# Antibody variants against a guinea pig Ras-GEF domain protein

The target is the N-terminal Ras-GEF domain-containing protein from Cavia porcellus.

Target sequence: MFSCCFPKREGSGHKSWWREGVIRRLRADMLKELVDNLVPAHLRRDPFFVPAFLAIYRRFATTRQVLDLLFLRYQSFLPDSEEDEQNKSALSSILETWLLQYPGDFCQHPDMDNLKQIVAYAFLNLSDSDIILQACRLWAQ

Starting antibody Fv, with its heavy (HC) and light (LC) chains each numbered sequentially: VH: QVQLVQSGAEVKKPGASVKVSCKAFGYIFMRRRIHWVRQAPGQGLEWVGWIDPIKGQTNYAQKFQGRVTMTRDTSISTAYMELSRLRSDDTAVYYCARKKGHTFALDIWGQGTMVTVSS VL: DIQMTQSPSSVSASVGDRVTIACRASESVKTSLNWYQQRPGKAPQLLIYAADKLESGVPSRFSGSGSGTDFTLTINSLQPEDFATYYCQQSNKTPHTFGGGTKLEIK

Folding the sequences together gives this model.
């Protein structure tokens, strides 16, 4: 585990903030690794990882955090890459499933930012998906 | 009901330019790339390039680089291919075709536009 | 550019026959290989994409196989409407080159 790599001792209060900083960084790194695995898991036809992540991620992350990490990992695509076409297909499927099965993640006040973020991303990057139509239906509710 | 409808046949002299149009029906034009493929009489198919309707980004086969320009008008769901400095070996049927979702296969084709270059 | 070689260039067969058309790429195109049917005077129509995936509305007697450099299109139980020219196309690397075509004639 990472704790043994950082055991520098100070007074109790000083030691406390050091360990909180390390734990926070480990959580961020873990979340990034989990989010970065969504598309590869989908592409290898793992039947469990994506459904499990979408069911439980709220215990340790916000929808915004997941979307930010996902869209940062896939912020650009090479226009003639078949690999990137497969990545877009996986992204479309994951987001469509997420909107359909967990609409509450995108209906939260104050301003529906998560829904707006998905729509903006899909418009620019996922032109072959039904995400914009699904988002419009959800917005009308 | 999904279809691509192209402009009519053209007869041109060597050195001229031709602009072929391709109008999309039955789907959201901005969601799919348009490819251009040509076929000389009695010959096989030759890929010319593609255009992305949203951003206007293009990719041309090196053989046509500098002579071909692909554009679009999203307000009328129409793609264009212009070929300049025509030669007799540019005589062909020019097809527009739609990129299939999430693959580079071409799932819907226009009827073709015959371009004849003769002196 | 990736060169695509089709064989045979033409074939004559009877209704009900099994026909196999080969396509070879000059370098690996992975599974980015598509098959088209072109009837005389008509635009091409997509049959198979991604080497072995059947396009919607295409009869199940058509099938594709292969990966890397060697690919085949198979027509089981040939029908009169299958009279056409068949083209393979790689789409792994631009330009997306086509094979020279195989003309299928029904006896």
């Amino acid at each position: 585990m990472f704790s043994c790599c950082f055991p520098k001792r100070e007074g109790s209060g000083h030691k406390s903030w050091w360990r909180e900083g390390v734990i926070r960084r480990l959580r961020a790194d873990m979340l990034k690794e989990l989010v970065d695995n969504l598309v590869p898991a989908h592409l290898r036809r793992d039947p469990f990882f994506v459904p499990a992540f979408l069911a439980i991620y709220r215990r340790f992350a916000t929808t915004r955090q997941v979307l930010d990490l996902l869209f940062l990992r896939y912020q650009s695509f090479l226009p003639d890459s078949e690999e990137d076409e497969q990545n877009k297909s996986a992204l479309s499927s994951i987001l469509e499933t997420w909107l359909l099965q967990y609409p509450g993640d995108f209906c939260q006040h104050p301003d529906m930012d998560n829904l707006k973020q998905i729509v903006a991303y899909a418009f620019l990057n996922l032109s072959d998906s039904d995400i914009i139509l699904q988002a419009c239906r959800l917005w009308a509710q | 009901q999904v279809q691509l409808v192209q402009s009519g046949a053209e007869v041109k002299k060597p050195g001229a330019s031709v602009k072929v149009s391709c109008k999309a029906f039955g789907y959201i034009f901005m969601r799919r790339r348009i490819h251009w493929v040509r076929q000389a009489p009695g010959q096989g198919l030759e890929w010319v390039g593609w255009i992305d309707p949203i951003k206007g980004q293009t990719n041309y086969a090196q053989k046509f680089q500098g002579r071909v320009t692909m554009t679009r008008d999203t307000s009328i769901s129409t793609a264009y291919m212009e070929l300049s400095r025509l030669r007799s070996d540019d005589t062909a049927v020019y097809y527009c075709a739609r990129k299939k979702g999430h693959t580079f296969a071409l799932d819907i084709w226009g009827q073709g536009t015959m371009v004849t270059v003769s002196s | 550019d990736i060169q695509m070689t089709q064989s045979p260039s033409s074939v004559s067969a009877s209704v009900g026959d099994r026909v196999t058309i080969a396509c070879r790429a000059s370098e690996s195109v992975k599974t980015s290989l598509n098959w088209y049917q072109q009837r005389p005077g008509k635009a091409p129509q997509l049959l198979i994409y991604a080497a072995d995936k059947l396009e919607s509305g295409v009869p199940s007697r058509f099938s594709g196989s292969g990966s890397g450099t060697d690919f085949t299109l198979t027509i089981n139980s040939l029908q009169p409407e299958d009279f056409a020219t068949y083209y393979c196309q790689q789409s792994n690397k631009t330009p997306h080159t086509f094979g020279g075509g195989t003309k299928l004639e029904i006896k």

All structures and binding outcomes here are computed predictions, not measurements.

## 1. HC F104->T

What does HC F104->T, in CDR-H3, do to affinity for the target?

Prediction: It leaves affinity about the same, so the starting design remains the incumbent, the best so far. Phenylalanine lies against target D80, S81, E82 and E85. Threonine keeps the D80 contact and hydrogen-bonds to E82. Meanwhile, HC R33 gains a salt bridge to target D80, and HC H102 loses contact with target K88. The polar gains may offset the lost packing.

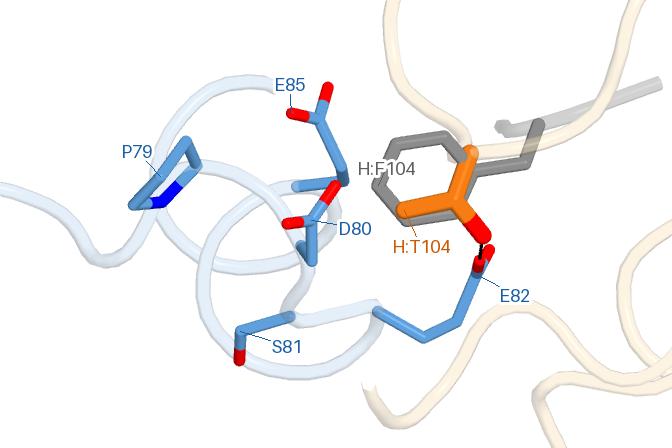
HC F104->T, with the old side chain gray, the new one orange, and target D80, S81, E82 and E85 blue. Each close-up shows one of several predicted models, with close polar atoms joined by dashes; only those that persist from model to model count as bonds in the text.

## 2. HC W50->H

How does the CDR-H2 variant HC W50->H compare with the incumbent in affinity?

Prediction: It falls short, and W50 stays. Tryptophan covers target P79 and D80 and hydrogen-bonds to D80. The histidine variant cannot be placed reliably, so a need for the larger ring is only an inference.

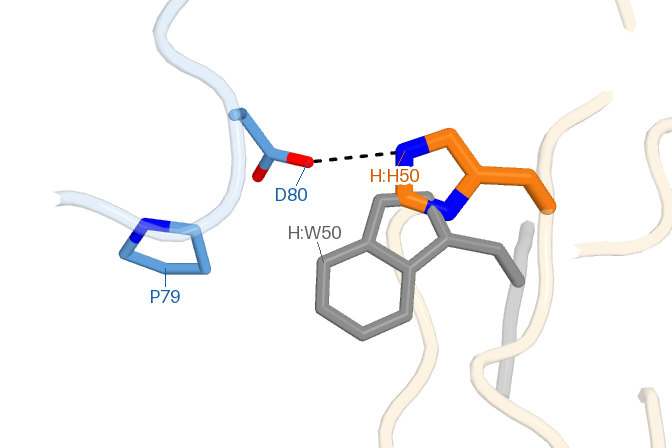
HC W50->H beside target P79 and D80.

## 3. HC H102->F

How would HC H102->F, in CDR-H3, change the interaction?

Prediction: It would strengthen it greatly, and this variant becomes the incumbent. Histidine touches target K88, S89 and D128. Phenylalanine keeps these contacts and also reaches S92 and L126. Its larger, nonpolar ring probably fits better between the target's helix and loop.

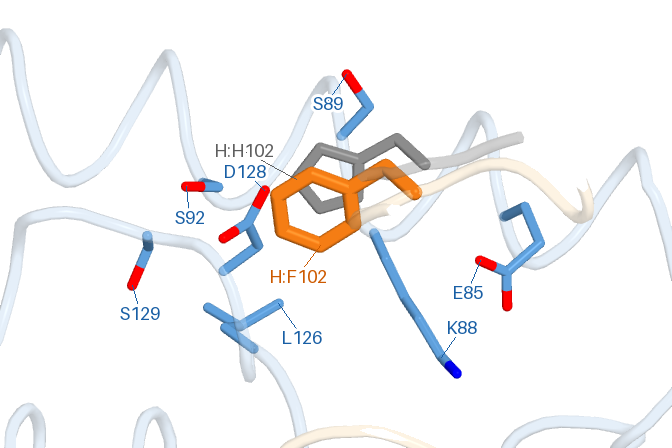
HC H102->F with target K88, S89, S92, L126 and D128.

## 4. HC K99->Y

What happens to affinity with HC K99->Y in CDR-H3?

Prediction: It drops sharply, and the incumbent stands. Lysine forms a salt bridge with target E85, which neutral tyrosine cannot make. Lost charge is a plausible cause, though the variant's binding geometry is uncertain.

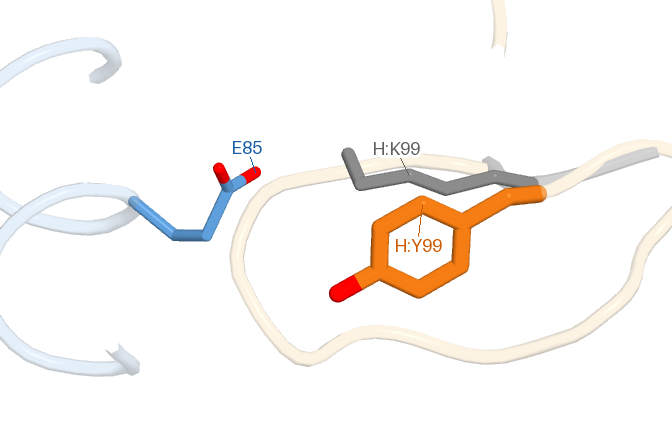
HC K99->Y near target E85, with the variant laid onto the earlier design's pose.

## 5. LC S32->Y

How does the CDR-L1 variant LC S32->Y fare against the incumbent?

Prediction: It matches it closely and is not carried forward. Serine only grazes target E82. Tyrosine rests against E82 and E83 and hydrogen-bonds to the latter, while LC K30 gains a salt bridge to target E83. The contacts do not explain why these additions bring no clear benefit.

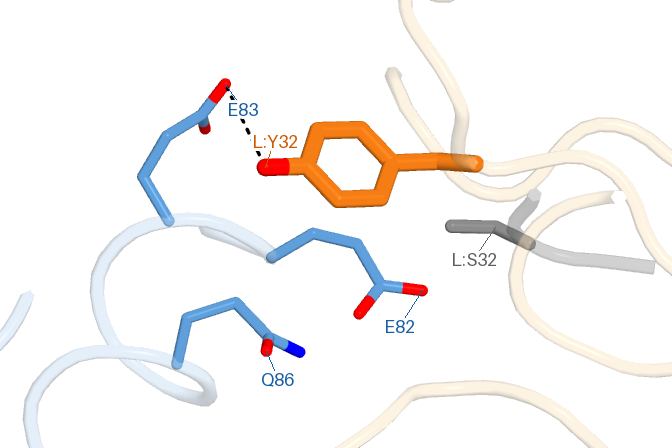
LC S32->Y beside target E82, E83 and Q86.

## 6. HC R31->W

How would HC R31->W, in CDR-H1, alter binding?

Prediction: It would weaken it, so R31 stays. Arginine touches target S127 and hydrogen-bonds to the backbone of L126 and S127. Tryptophan contacts target S127 and I132 without those bonds, suggesting that bulk cannot substitute for them. LC K53 also comes near the similarly charged target R45.

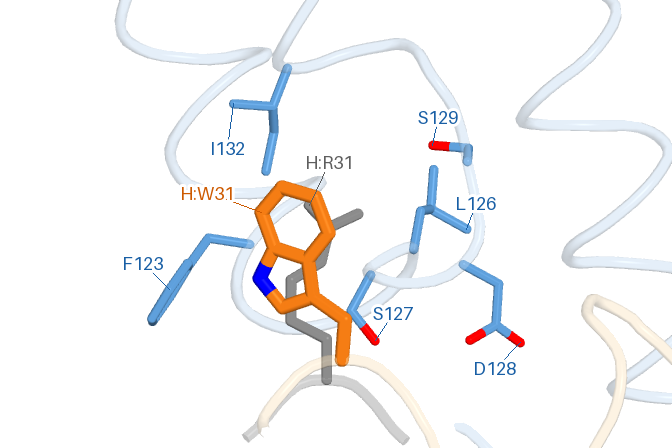
HC R31->W with target L126, S127 and I132.

## 7. HC G101->K

What does HC G101->K, in CDR-H3, do to affinity?

Prediction: It raises it, giving a new incumbent. Glycine scarcely reaches target D128, whereas lysine lies along D128 and forms a salt bridge with D130. A long, positive side chain appears to suit this acidic target loop.

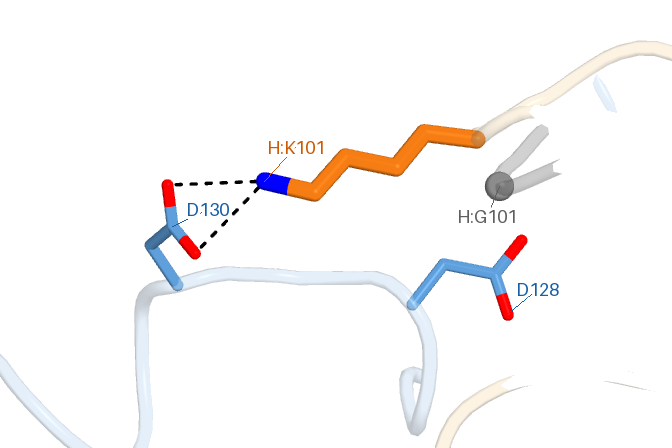
HC G101->K beside target D128 and D130.

## 8. HC R31->I

How does the CDR-H1 variant HC R31->I compare with the incumbent?

Prediction: It binds less well and is set aside. Arginine here hydrogen-bonds to the backbone of target S127 and S129 and pairs with the charge of D130. Isoleucine retains only packing against S127. HC F102 also loses a backbone hydrogen bond to target D128, and LC K53 nears target R45, although HC R33 moves clear of target K88. As with tryptophan, losing arginine's polar contacts is the likely cost.

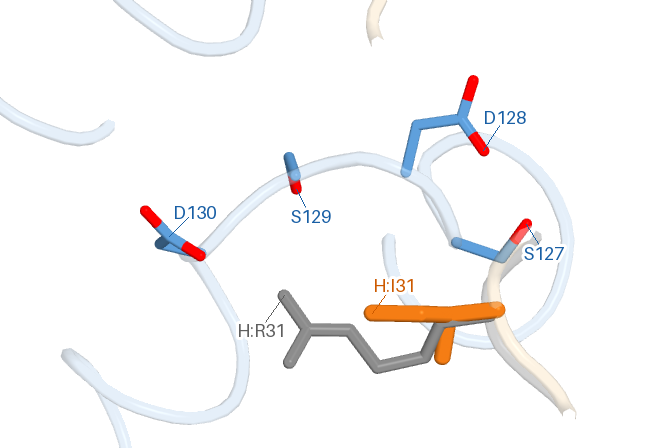
HC R31->I with target S127, D128, S129 and D130.

## 9. LC S91->T

How would LC S91->T, in CDR-L3, change the interaction?

Prediction: It would strengthen it, and the replacement is kept. Serine merely brushes target E82, while threonine hydrogen-bonds to it. The added methyl group may hold the hydroxyl in a useful orientation. The gain comes despite LC K53 approaching the positive target R45.

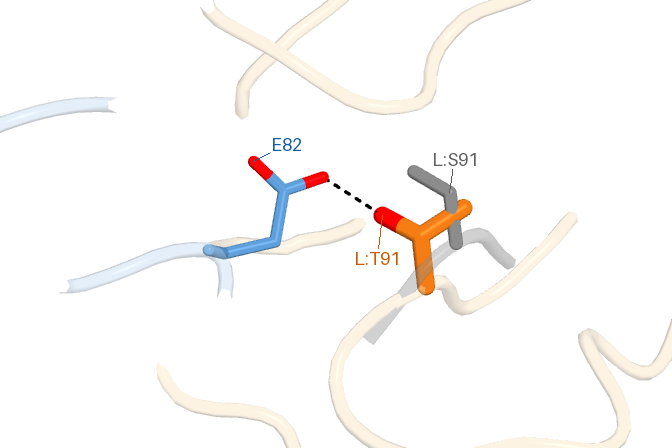
LC S91->T beside target E82.

## 10. HC I54->F, HC L106->T and LC S32->Y

What do HC I54->F, HC L106->T and LC S32->Y together do to affinity?

Prediction: They raise it, and all three enter the incumbent. In CDR-H2, I54 hardly meets target S127, whereas F54 sits against the hydrophobic target F123 and L124. HC position 106, in CDR-H3, has no persistent target contact before or after. In CDR-L1, Y32 keeps serine's contact with target E82 and adds packing and a hydrogen bond at E83. Elsewhere, HC R31 trades its salt bridge with target D130 for a hydrogen bond to the L126 backbone.

The new hydrophobic contact could explain the gain, but this variant cannot separate the replacements' effects.

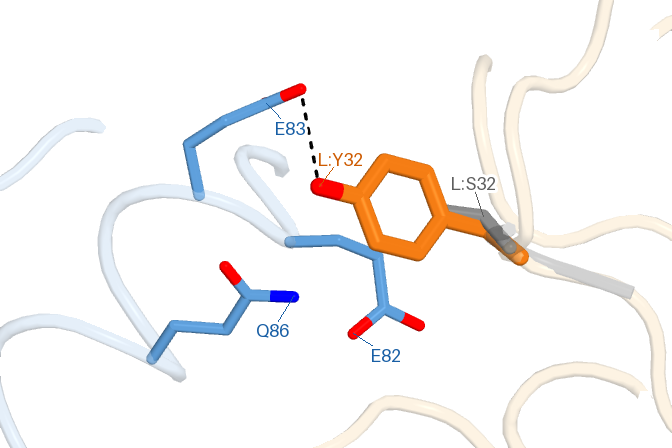
LC S32->Y, one of the combined replacements, with target E82, E83 and Q86.

## 11. HC K99->T

Where does the CDR-H3 variant HC K99->T stand relative to the incumbent?

Prediction: It falls far short, so K99 stays. Lysine forms salt bridges with target E85 and D128, while threonine makes no lasting contact. HC R33 picks up target E85, and HC K101 swaps its salt bridge with target D130 for a hydrogen bond to the D128 backbone. HC R31 and F102 lose hydrogen bonds to target L126 and D128, respectively. Together with the tyrosine result, this suggests that position 99 needs both reach and positive charge.

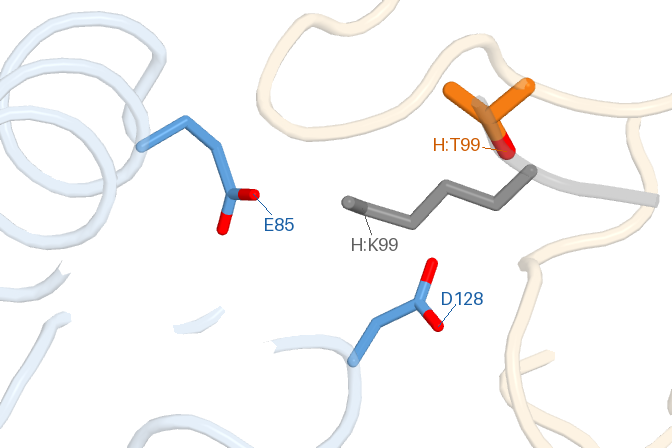
HC K99->T with target E85 and D128.

## 12. HC Q57->E

How would HC Q57->E, in CDR-H2, affect binding?

Prediction: It likely wouldn't change it, and the incumbent stands. Glutamine only skims target P79, and glutamate has no stable contact. The position seems too peripheral for this change of charge to matter.

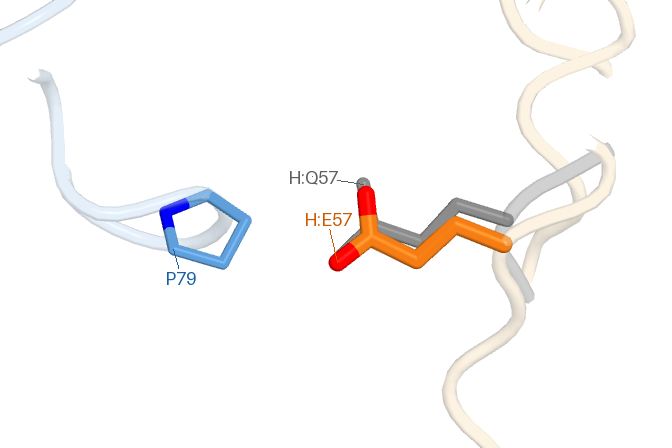
HC Q57->E near target P79.

## 13. LC Y32->S

What does restoring serine in CDR-L1, LC Y32->S, do to affinity?

Prediction: It leaves it essentially unchanged, and Y32 is retained. Serine still touches target E82, but the contacts with target E83 disappear, including the salt bridge from LC K30. The gain in variant 10 therefore probably comes from one or both HC replacements.

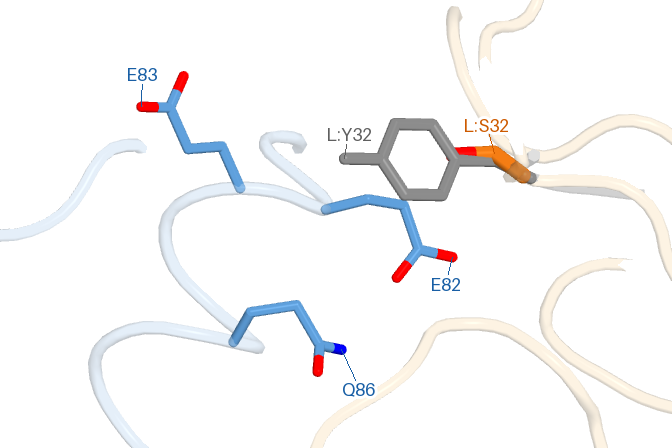
LC Y32->S beside target E82, E83 and Q86.

## 14. LC Y32->H

How does the CDR-L1 variant LC Y32->H compare with the incumbent in affinity?

Prediction: The two are about level, so the incumbent stays. Histidine keeps the contact with target E82 but gives up tyrosine's packing and hydrogen bond at E83, which again appear dispensable.

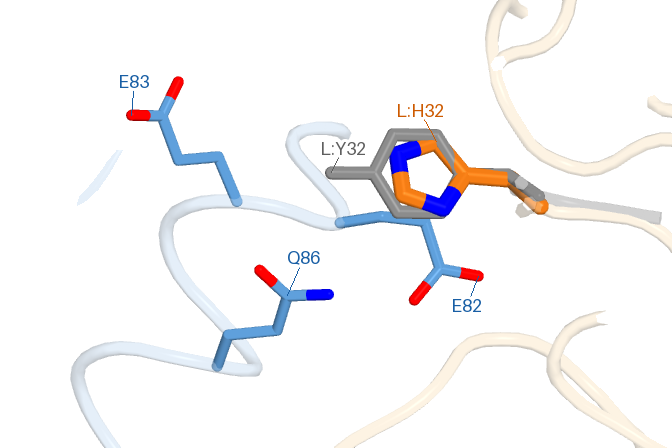
LC Y32->H beside target E82, E83 and Q86.

## What does this target want from a binder?

The best design overall is variant 10, predicted to bind far better than the start, with a confidently modelled interface. It carries HC I54->F, G101->K, H102->F and L106->T, plus LC S32->Y and S91->T.

Final sequence: VH: QVQLVQSGAEVKKPGASVKVSCKAFGYIFMRRRIHWVRQAPGQGLEWVGWIDPFKGQTNYAQKFQGRVTMTRDTSISTAYMELSRLRSDDTAVYYCARKKKFTFATDIWGQGTMVTVSS VL: DIQMTQSPSSVSASVGDRVTIACRASESVKTYLNWYQQRPGKAPQLLIYAADKLESGVPSRFSGSGSGTDFTLTINSLQPEDFATYYCQQTNKTPHTFGGGTKLEIK

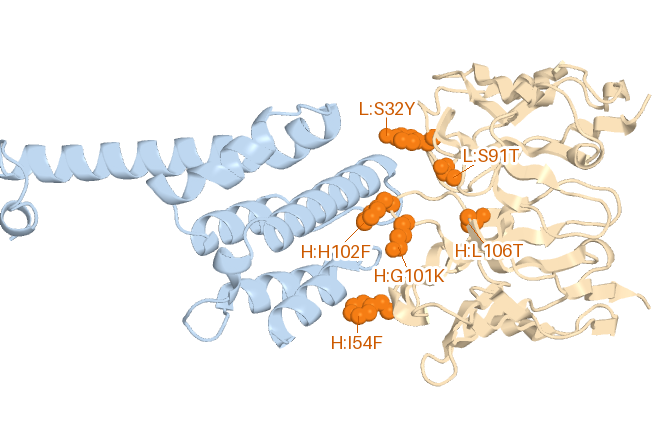
The final complex, with the target pale blue, the binder pale orange and side chains that differ from the start as orange spheres.

The predictions favor long, positive side chains facing the target's acidic surface: HC K99 for target E85 and D128, and HC K101 for target D130. They also favor arginine at HC 31, which hydrogen-bonds to the target backbone at A122, F123, L126 and S127.

Aromatic packing complements these polar contacts. The models prefer HC F102 against target K88, S89 and S92, and HC W50 over target P79 and D80. HC F54 against target F123 and L124 may help, although its effect is not separated from that of HC T106. Near target E82, threonine is favored as a hydrogen-bonding partner at LC 91.

LC 32, HC 57 and HC 104 tolerate the replacements tried, and extra contacts do not always improve predicted affinity. The changes to avoid, according to the models, are neutral replacements at HC 99, hydrophobic ones at HC 31 and histidine at HC 50.